Design review: an antibody Fv against sturgeon and paddlefish 5-hydroxyisourate hydrolase-like protein

The starting design is an antibody Fv whose heavy chain (HC) and light chain (LC) sit across strands and neighbouring loops of the target, 5-hydroxyisourate hydrolase-like isoform X2 from Acipenseroidei. All structures and binding outcomes here are predicted, not measured.

Target sequence: MTLETMTQVHRSPLTTHVLNTARGAPAANLALSLYRLEGPPNLQEWRPLTCGVTNSDGRCPDLVSPETFTAGMYKMRFETGDYWNKLGETSFYPYVEIAFNIIDPSQKYHIPLLLSQFSYSTYRGS

Starting design: VH: EVQLVESGGGLVQPGGSLRLSCAASGFTFSEARMSWVRQAPGKGPEWVANIGARTGRAHYVDSVKGRFTISRDNAKNSLYLQMNSLRAEDTAVYYCARDNTHKFAFDYWGQGTLVTVSS VL: DIQMTQSPSSLSASVGDRVTVTCRASEFIGQMLNWYQQKPGKAPKVLIYAAAILLSGVPSRFSGSGSGTDFTLTISSLQPEDFATYYCQQWNPDGSTFGQGTKLEIK

In silico complex, binder last:
């Protein structure tokens, strides 16, 4: 078993990076969760897939494995209100949810969150 | 204040049936995913079944499939577990638990109701 | 099925001690791991979710760590009310699996 083989088993095709733009720093210890929309067209529900917490670099490695990442509509939920409350501040946003479509699950997707107390933005990277 | 109160436990013969109920209050029951979790004497907890809030879709641990049925009545804020063809190994305290889908954890539990299956 | 193995099965410690309990999953589960405390005659109570996040009202002496398959619960300075049985749990929307438990006893 090679080191390269072990590192590839844990690579996530879906990544995020949370940055606190008000402080110019990564947002550490921010809880997040991932869902996929499932069910027939008239009775769809967000199925929870995984959760995690951002590390000191504002990243959450190992969100999904390549084996379980399939095409569909996804939603990532960030507990931004709790994050700001731990810092002794109040966010206008109690949480942030970012929905996105995955057409080709063999590719890599980066969904960052840039946040302040009164603003957030995201974009699709790779 | 979130409260979950189980009822319906008791002593029953092998092969018998029992229906457990759980009365919920202090949260919007119709939006909450719910589980039954049991704990045999001297053992750790074992998840038994869950039921979705909106879809009513149910899942079961393999050892109870075909014998147990989880259901809910959102108008009555109530969760149920119909247990048929009971066996000695089903003896346990049965807990009603709220399955928080943002924390992915059972964040509230009732105090449990004891089911004893014995000849 | 995902199997959760805790160690040790029991542990004796004194007030003020630092205590660690481990939990190992039979396959990769990311950070979808919870820790529960159970006192005799009571239902389990969740302390930590997502491997490391304390629920509101849980004392800061409790901490969780780990990702993938290996997880640790730590109590940094044991208090009298911490003597209980601790369970890890792998959460899954189609069903969950608990560890066998670690009983923490006063020395």
């Amino acid at each position: 078993m090679t080191l390269e083989t072990m590192t590839q088993v844990h690579r996530s095709p879906l990544t995020t990076h949370v940055l606190n733009t008000a402080r110019g720093a990564p947002a550490a210890n921010l809880a997040l969760s991932l869902y996929r929309l499932e069910g027939p067209p008239n009775l769809q529900e967000w199925r929870p897939l995984t959760c995690g917490v951002t590390n000191s670099d504002g990243r959450c490695p190992d969100l999904v494995s390549p084996e379980t990442f399939t095409a569909g509509m996804y939603k990532m939920r960030f507990e931004t209100g709790d994050y700001w409350n731990k810092l002794g501040e109040t966010s206008f946003y109690p949480y942030v949810e970012i929905a996105f479509n995955i057409i080709d699950p063999s590719q890599k997707y980066h969904i960052p969150l840039l946040l302040s107390q009164f603003s957030y933005s995201t974009y699709r990277g790779s | 204040e979130v409260q979950l109160v189980e009822s319906g436990g008791g002593l029953v013969q092998p092969g018998g049936s029992l229906r457990l109920s759980c009365a919920a209050s202090g949260f919007t029951f119709s939006e909450a995913r719910m589980s039954w979790v049991r704990q045999a004497p001297g053992k750790g907890p074992e998840w038994v079944a869950n039921i979705g809030a909106r879809t009513g879709r149910a899942h079961y641990v393999d050892s109870v499939k075909g014998r147990f049925t989880i259901s809910r009545d959102n108008a009555k804020n109530s969760l149920y577990l119909q247990m048929n063809s009971l066996r000695a190994e089903d003896t346990a305290v049965y807990y009603c638990a709220r399955d928080n889908t943002h924390k992915f954890a059972f964040d509230y539990w009732g105090q449990g109701t004891l089911v004893t299956v014995s000849s | 099925d995902i199997q959760m193995t805790q160690s040790p099965s029991s542990l004796s410690a004194s007030v003020g001690d630092r205590v660690t309990v481990t939990c190992r999953a039979s396959e990769f589960i990311g950070q979808m791991l919870n820790w529960y405390q159970q006192k005799p005659g009571k239902a389990p109570k969740v302390l930590i979710y997502a491997a490391a996040i304390l629920l509101s009202g849980v004392p800061s002496r409790f901490s969780g760590s780990g990702s993938g398959t290996d997880f640790t619960l730590t109590i940094s300075s044991l208090q009298p009310e911490d003597f209980a049985t601790y369970y890890c749990q792998q959460w899954n929307p189609d069903g969950s699996t608990f560890g066998q438990g670690t009983k923490l006893e006063i020395k």

Numbering is sequential along each chain, not by an antibody scheme. HC Phe104 lies against target Ser33, Tyr35, Pro48, Thr50 and Cys51, while HC Thr101 and His102 hydrogen-bond to target Tyr35. HC Thr55 reaches target Leu43 and Glu45. The LC meets target Ala31, Pro48 and the stretch from Thr50 to Val53, and LC Asp94 forms a salt bridge with target Arg47.

1. The variant with threonine in place of HC Arg54 and isoleucine in place of HC Thr101 is predicted to bind about as tightly as the baseline, here the starting design. Isoleucine keeps the backbone hydrogen bond to target Tyr35 and adds contact with Pro48. HC position 54 gives up only marginal contacts, but LC Gln31 loses target Gly52 and Val53. Neither substitution is kept.

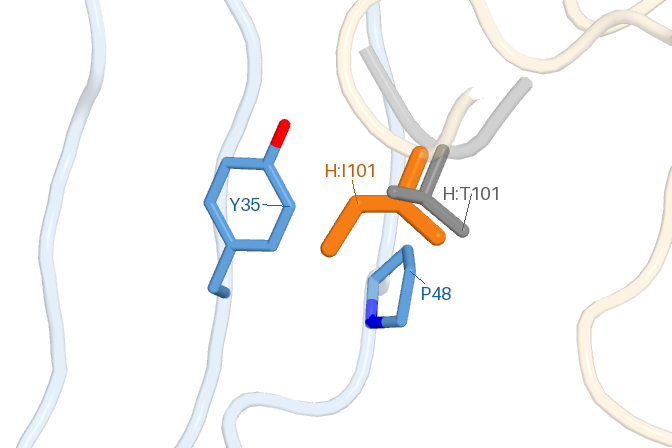
Isoleucine in place of HC Thr101 beside target Tyr35 and Pro48, with the old side chain gray, the new one orange and target residues blue. Only one of the repeated predictions is pictured each time, with dashes for its possible hydrogen bonds; the discussion ignores those that don't recur across predictions.

2. With methionine in place of LC Ile53, the binder is predicted to outperform the baseline. Both side chains rest against target Ala31 and Val53, so the contacts do not explain the gain, though flexible methionine may fit this nonpolar patch better. The substitution joins the baseline.

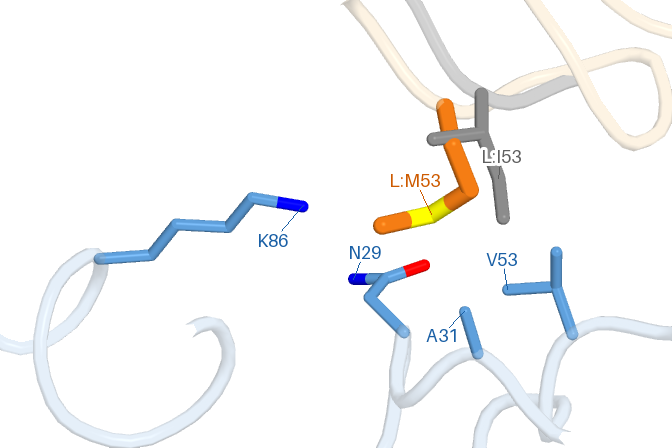
Methionine in place of LC Ile53, with target Asn29, Ala31, Val53 and Lys86.

3. Lysine in place of HC Gly52 and tryptophan in place of LC Asp94 give a binder modelled as looser than the baseline. Tryptophan trades the salt bridge to target Arg47 for packing against Glu38, Glu45 and Arg47, while lysine only grazes Glu45. The pose shifts, creating some contacts but separating HC Thr55 from target Leu43 and Glu45. Either substitution could be responsible, and both are dropped.

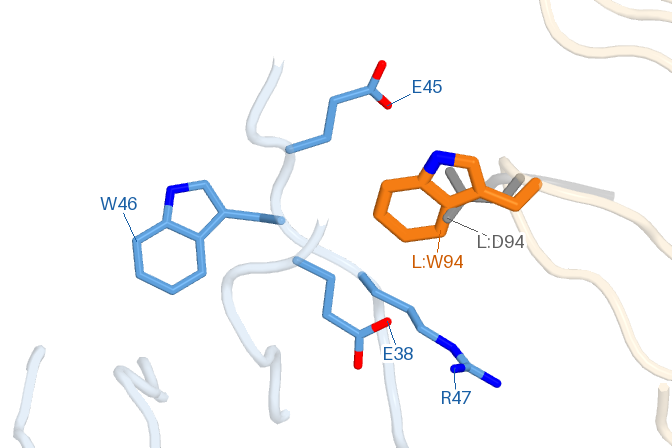
Tryptophan in place of LC Asp94 near target Glu38, Glu45 and Arg47, with the old binder laid onto the new pose.

4. With aspartate in place of HC Thr101 and threonine in place of LC Phe28, the interface is expected to become neither stronger nor weaker. Aspartate loses contact with target Pro48 but preserves the backbone bond to Tyr35. LC position 28 loses only a faint touch on target Asp62. The baseline stands.

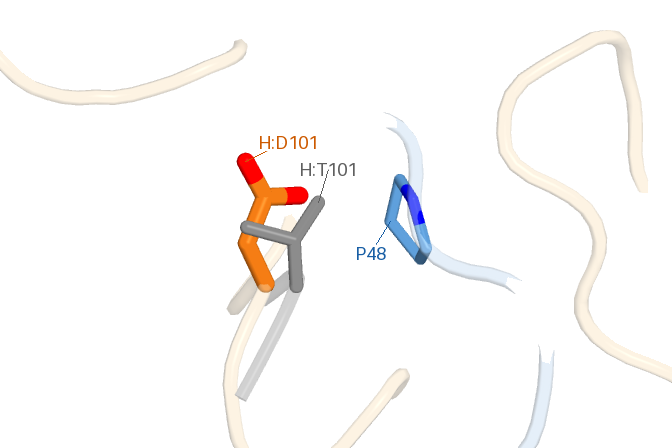
Aspartate in place of HC Thr101, with target Pro48.

5. The variant with aspartate in place of HC Ala53 and glutamate in place of HC Thr101 is predicted to bind about as tightly as the baseline. Aspartate finds no stable partner, and small LC contacts appear at target Asn29 and Ala31. Glutamate loses target Pro48 but keeps the Tyr35 bond, suggesting that HC position 101 works mainly through its backbone. Neither is kept.

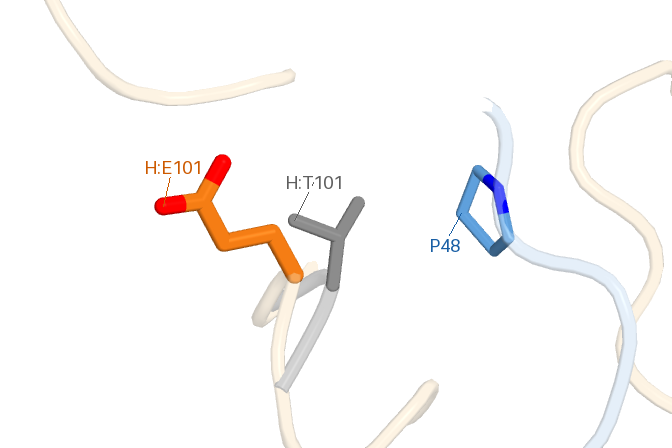
Glutamate in place of HC Thr101, with target Pro48.

6. With aspartate in place of LC Met53, the binder is predicted to underperform the baseline. Aspartate gains a salt bridge to target Lys86 but leaves Ala31 and Val53. The charge pair apparently cannot repay the lost nonpolar contact, and methionine stays.

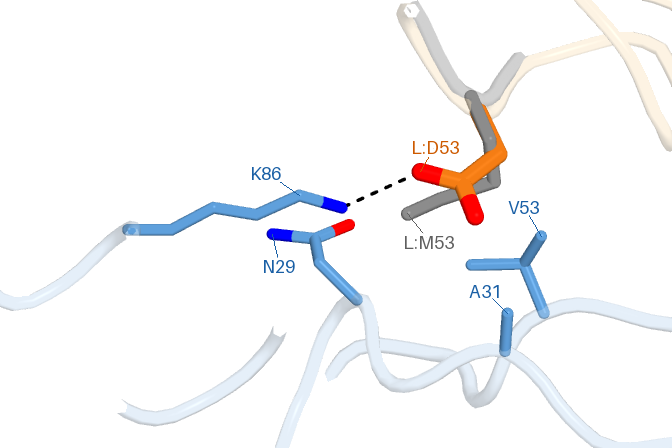
Aspartate in place of LC Met53, with target Asn29, Ala31, Val53 and Lys86.

7. Lysine in place of HC Phe104 gives a binder modelled as far looser than the baseline. Lysine hydrogen-bonds to target Ser33 and Tyr35 and still meets Pro48 and Cys51, but loses Thr50. A narrow, charged chain probably covers this surface poorly and is costly to remove from water. Phenylalanine stays.

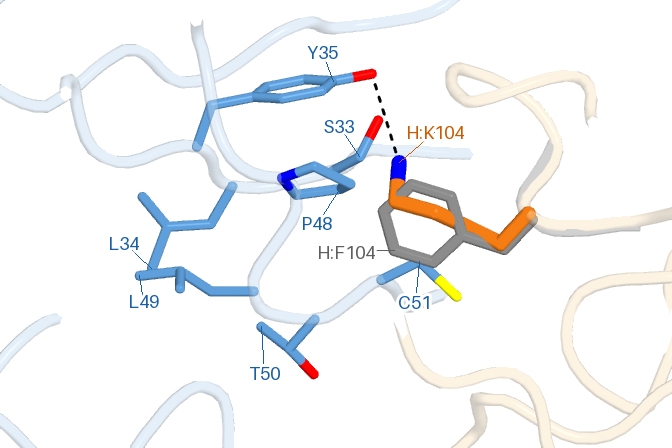
Lysine in place of HC Phe104, with target Ser33, Tyr35, Pro48, Thr50 and Cys51.

8. With arginine in place of LC Met32 and alanine in place of LC Pro93, the interface is expected to become stronger. Arginine keeps contact with target Thr50 but not Cys51, and alanine meets target Pro48 where the baseline's proline meets Arg47. HC Ala53 gains a backbone hydrogen bond to target Glu45 and HC Phe104 reaches target Leu49, while HC Thr55 leaves target Leu43. The benefit may lie in this resettling, and both substitutions carry forward.

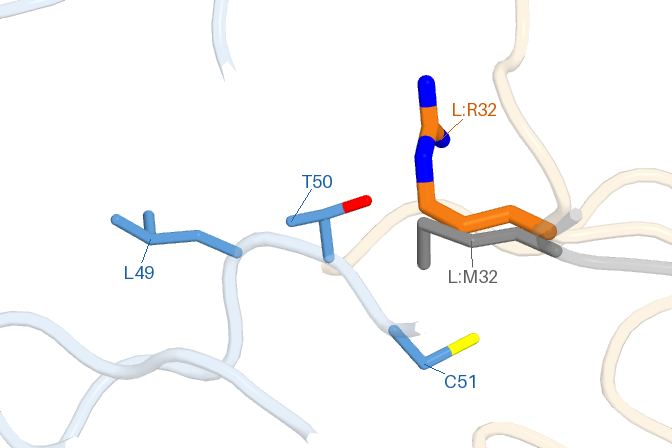
Arginine in place of LC Met32, with target Leu49, Thr50 and Cys51.

9. The variant with serine in place of HC Ala53 and asparagine in place of LC Gln31 is predicted to bind less tightly than the baseline. Serine keeps the backbone bond to target Glu45. Asparagine still touches target Gly52 but loses the hydrogen bond to the Val53 backbone. Its shorter reach is a plausible cause, though not isolated. Both are dropped.

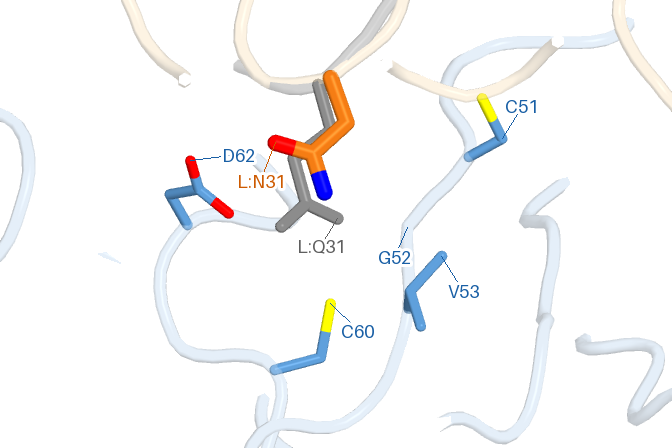
Asparagine in place of LC Gln31, with target Gly52, Val53 and nearby residues.

10. With phenylalanine in place of HC Thr101 and methionine in place of HC His102, the binder is predicted to underperform the baseline by a wide margin. Local contacts with target Tyr35, Pro48 and Arg77 persist, yet HC Ala53 and Thr55 lose hydrogen bonds to target Glu45. The altered loop may disturb how the HC seats. Neither substitution is kept.

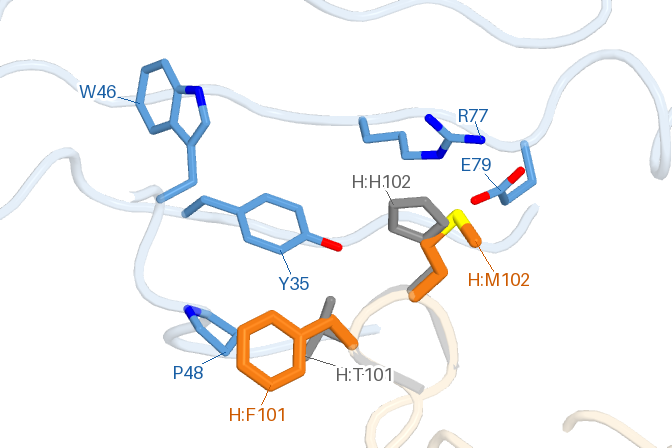
Phenylalanine and methionine in place of HC Thr101 and His102, with target Tyr35, Pro48 and Arg77.

11. Asparagine in place of LC Arg32 gives a binder modelled as on par with the baseline. It loses target Thr50 and only brushes Cys51, which suggests that the gain in round 8 does not require arginine itself. The baseline is unchanged.

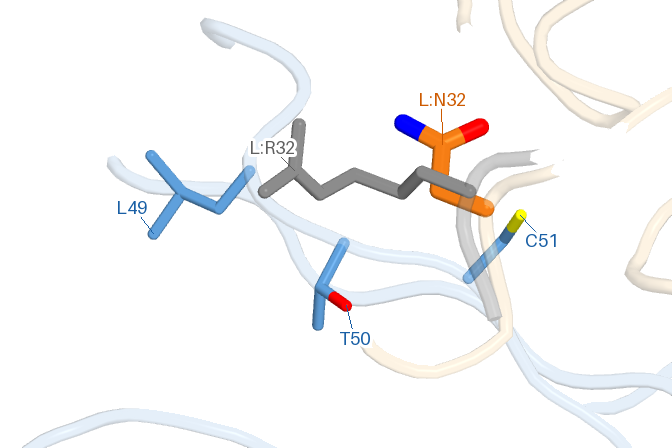
Asparagine in place of LC Arg32, with target Leu49, Thr50 and Cys51.

12. With serine in place of HC Arg57, the interface is expected to become neither stronger nor weaker. Arginine only skims target Glu38 and serine makes no lasting contact, so the position appears peripheral. Arginine stays.

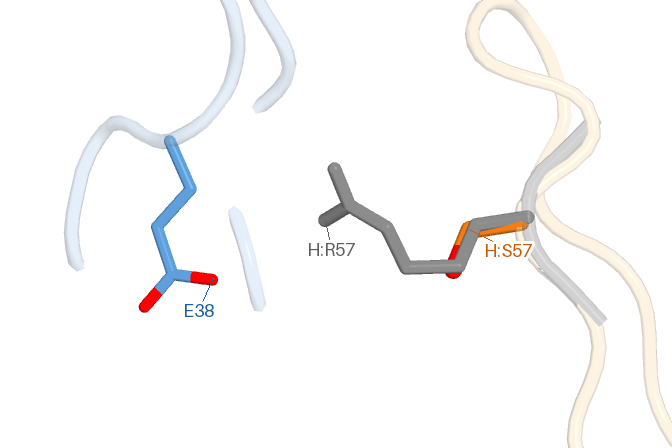
Serine in place of HC Arg57, with target Glu38.

13. The variant with glutamate in place of HC Arg33 and proline in place of LC Ala93 is predicted to bind less tightly than the baseline. Glutamate loses arginine's slight touch on target Pro48, and proline makes only glancing contact where alanine rests on that residue. HC Phe104 loses target Leu49, and HC Thr55 its backbone bond to target Glu45. Proline may partly undo round 8, or glutamate may repel Glu45. Both are dropped.

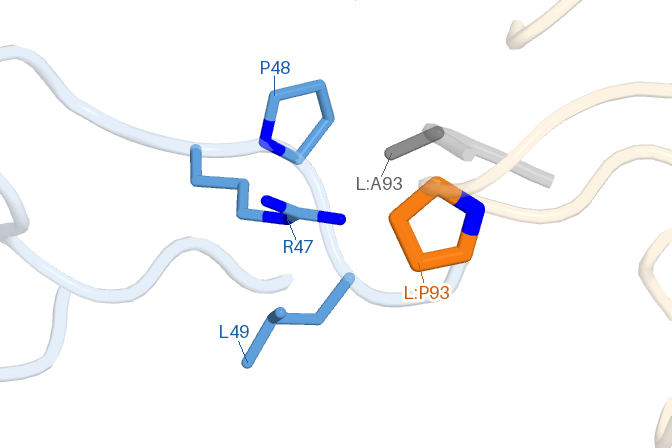
Proline in place of LC Ala93, with target Arg47, Pro48 and Leu49.

14. With valine in place of HC Ala53 and methionine in place of LC Phe28, the binder is predicted to perform like the baseline. Valine retains the backbone bond to target Glu45. Methionine loses the ring's contact with target Asp62, perhaps offset by a new salt bridge from HC Arg33 to target Glu45. Neither is kept.

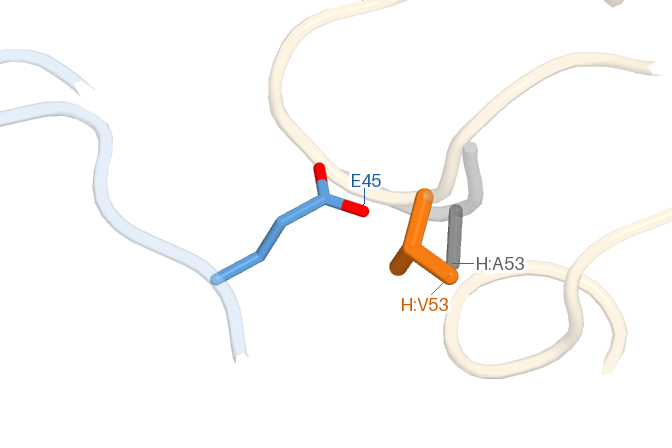
Valine in place of HC Ala53, with target Glu45.

15. Lysine in place of HC Arg54 gives a binder modelled as on par with the baseline. Packing and backbone bonding to target Glu45 survive, and the lost hydrogen bond to the target Gln44 backbone seems dispensable. Arginine stays.

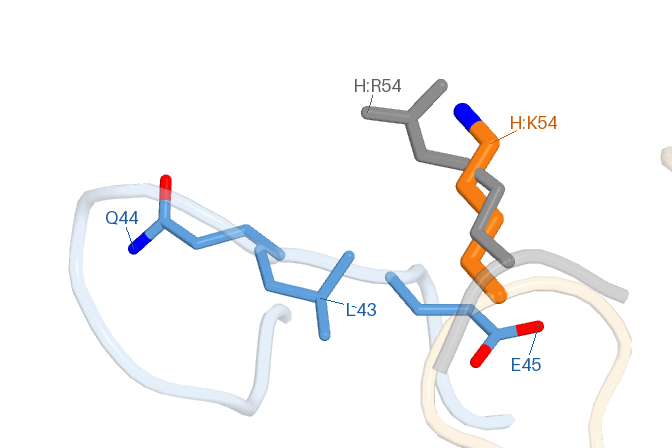
Lysine in place of HC Arg54, with target Leu43, Gln44 and Glu45.

16. With serine in place of HC Ala53 and aspartate in place of LC Arg32, the interface is expected to become far weaker. The baseline residues contact target Glu45 and Thr50 respectively, but the variant cannot be placed reliably, so contacts offer no explanation. Since asparagine is tolerated at LC position 32, negative charge is a suspect, although the serine also features in the loss in round 9. Both are dropped.

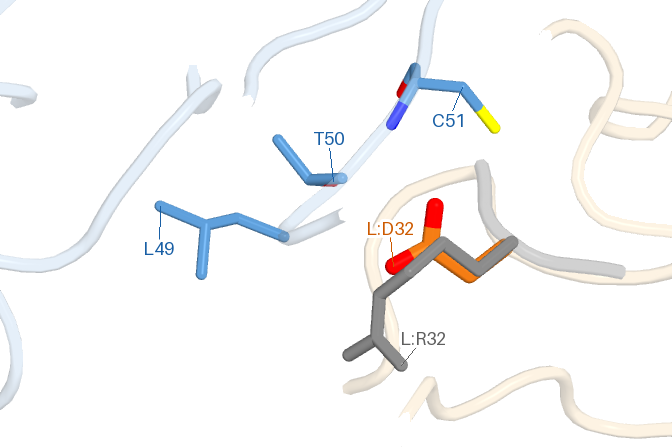
Aspartate in place of LC Arg32 near target Leu49, Thr50 and Cys51, with the variant laid onto the earlier design's pose.

17. The variant with tryptophan in place of HC Arg33 and methionine in place of LC Ala52 is predicted to bind more tightly than the baseline. Where arginine hardly reaches target Pro48, tryptophan lies against Pro48 and Glu45 and hydrogen-bonds to the latter. Methionine reaches target Val53 from a previously unengaged position. These gains seem to outweigh HC Phe104 losing target Tyr35 and LC Ala93 losing target Pro48. Both are kept, with their separate shares unknown.

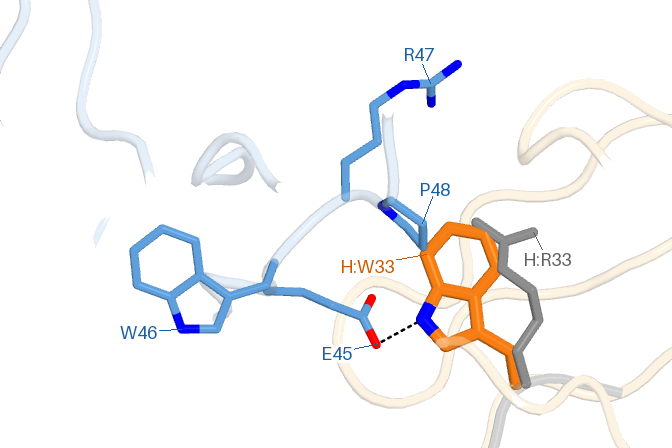
Tryptophan in place of HC Arg33, with target Glu45, Trp46, Arg47 and Pro48.

The best design comes from round 17 and carries HC Trp33 with LC Arg32, Met52, Met53 and Ala93. It is predicted to bind far better than the start, with a confidently modelled interface.

Final design: VH: EVQLVESGGGLVQPGGSLRLSCAASGFTFSEAWMSWVRQAPGKGPEWVANIGARTGRAHYVDSVKGRFTISRDNAKNSLYLQMNSLRAEDTAVYYCARDNTHKFAFDYWGQGTLVTVSS VL: DIQMTQSPSSLSASVGDRVTVTCRASEFIGQRLNWYQQKPGKAPKVLIYAAMMLLSGVPSRFSGSGSGTDFTLTISSLQPEDFATYYCQQWNADGSTFGQGTKLEIK

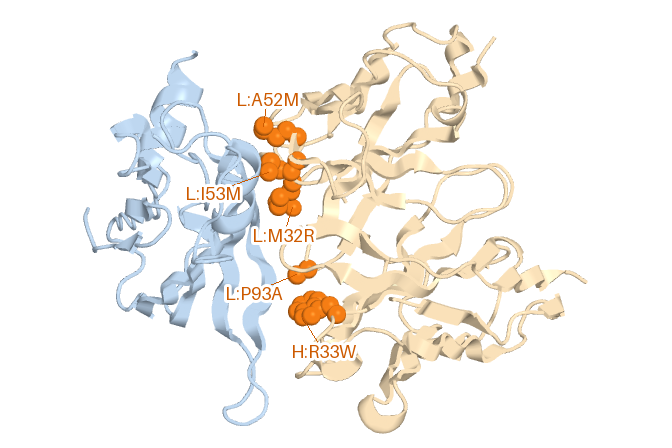
The whole final complex, with the target pale blue, the binder pale orange and side chains that differ from the start as orange spheres.

The predictions favor an aromatic ring at HC position 104, covering target Ser33 and Pro48 through Cys51, and methionine at LC position 53, against target Val53. They also favor two pairs introduced together: HC Trp33 with LC Met52, which extends packing, and LC Ala93 with LC Arg32, where asparagine can stand in for arginine.

The favored designs keep hydrogen bonds from HC positions 53 to 55 to target Glu45, the reach of LC Gln31 to the target Val53 backbone, and the salt bridge from LC Asp94 to target Arg47. HC positions 54, 57 and 101 and LC position 28 tolerate some variety. The predictions argue against lysine at HC position 104 and aspartate at LC position 53, despite their new polar bonds, and against HC Phe101 with Met102. Less certainly, they disfavor acidic residues at LC position 32 and HC position 33.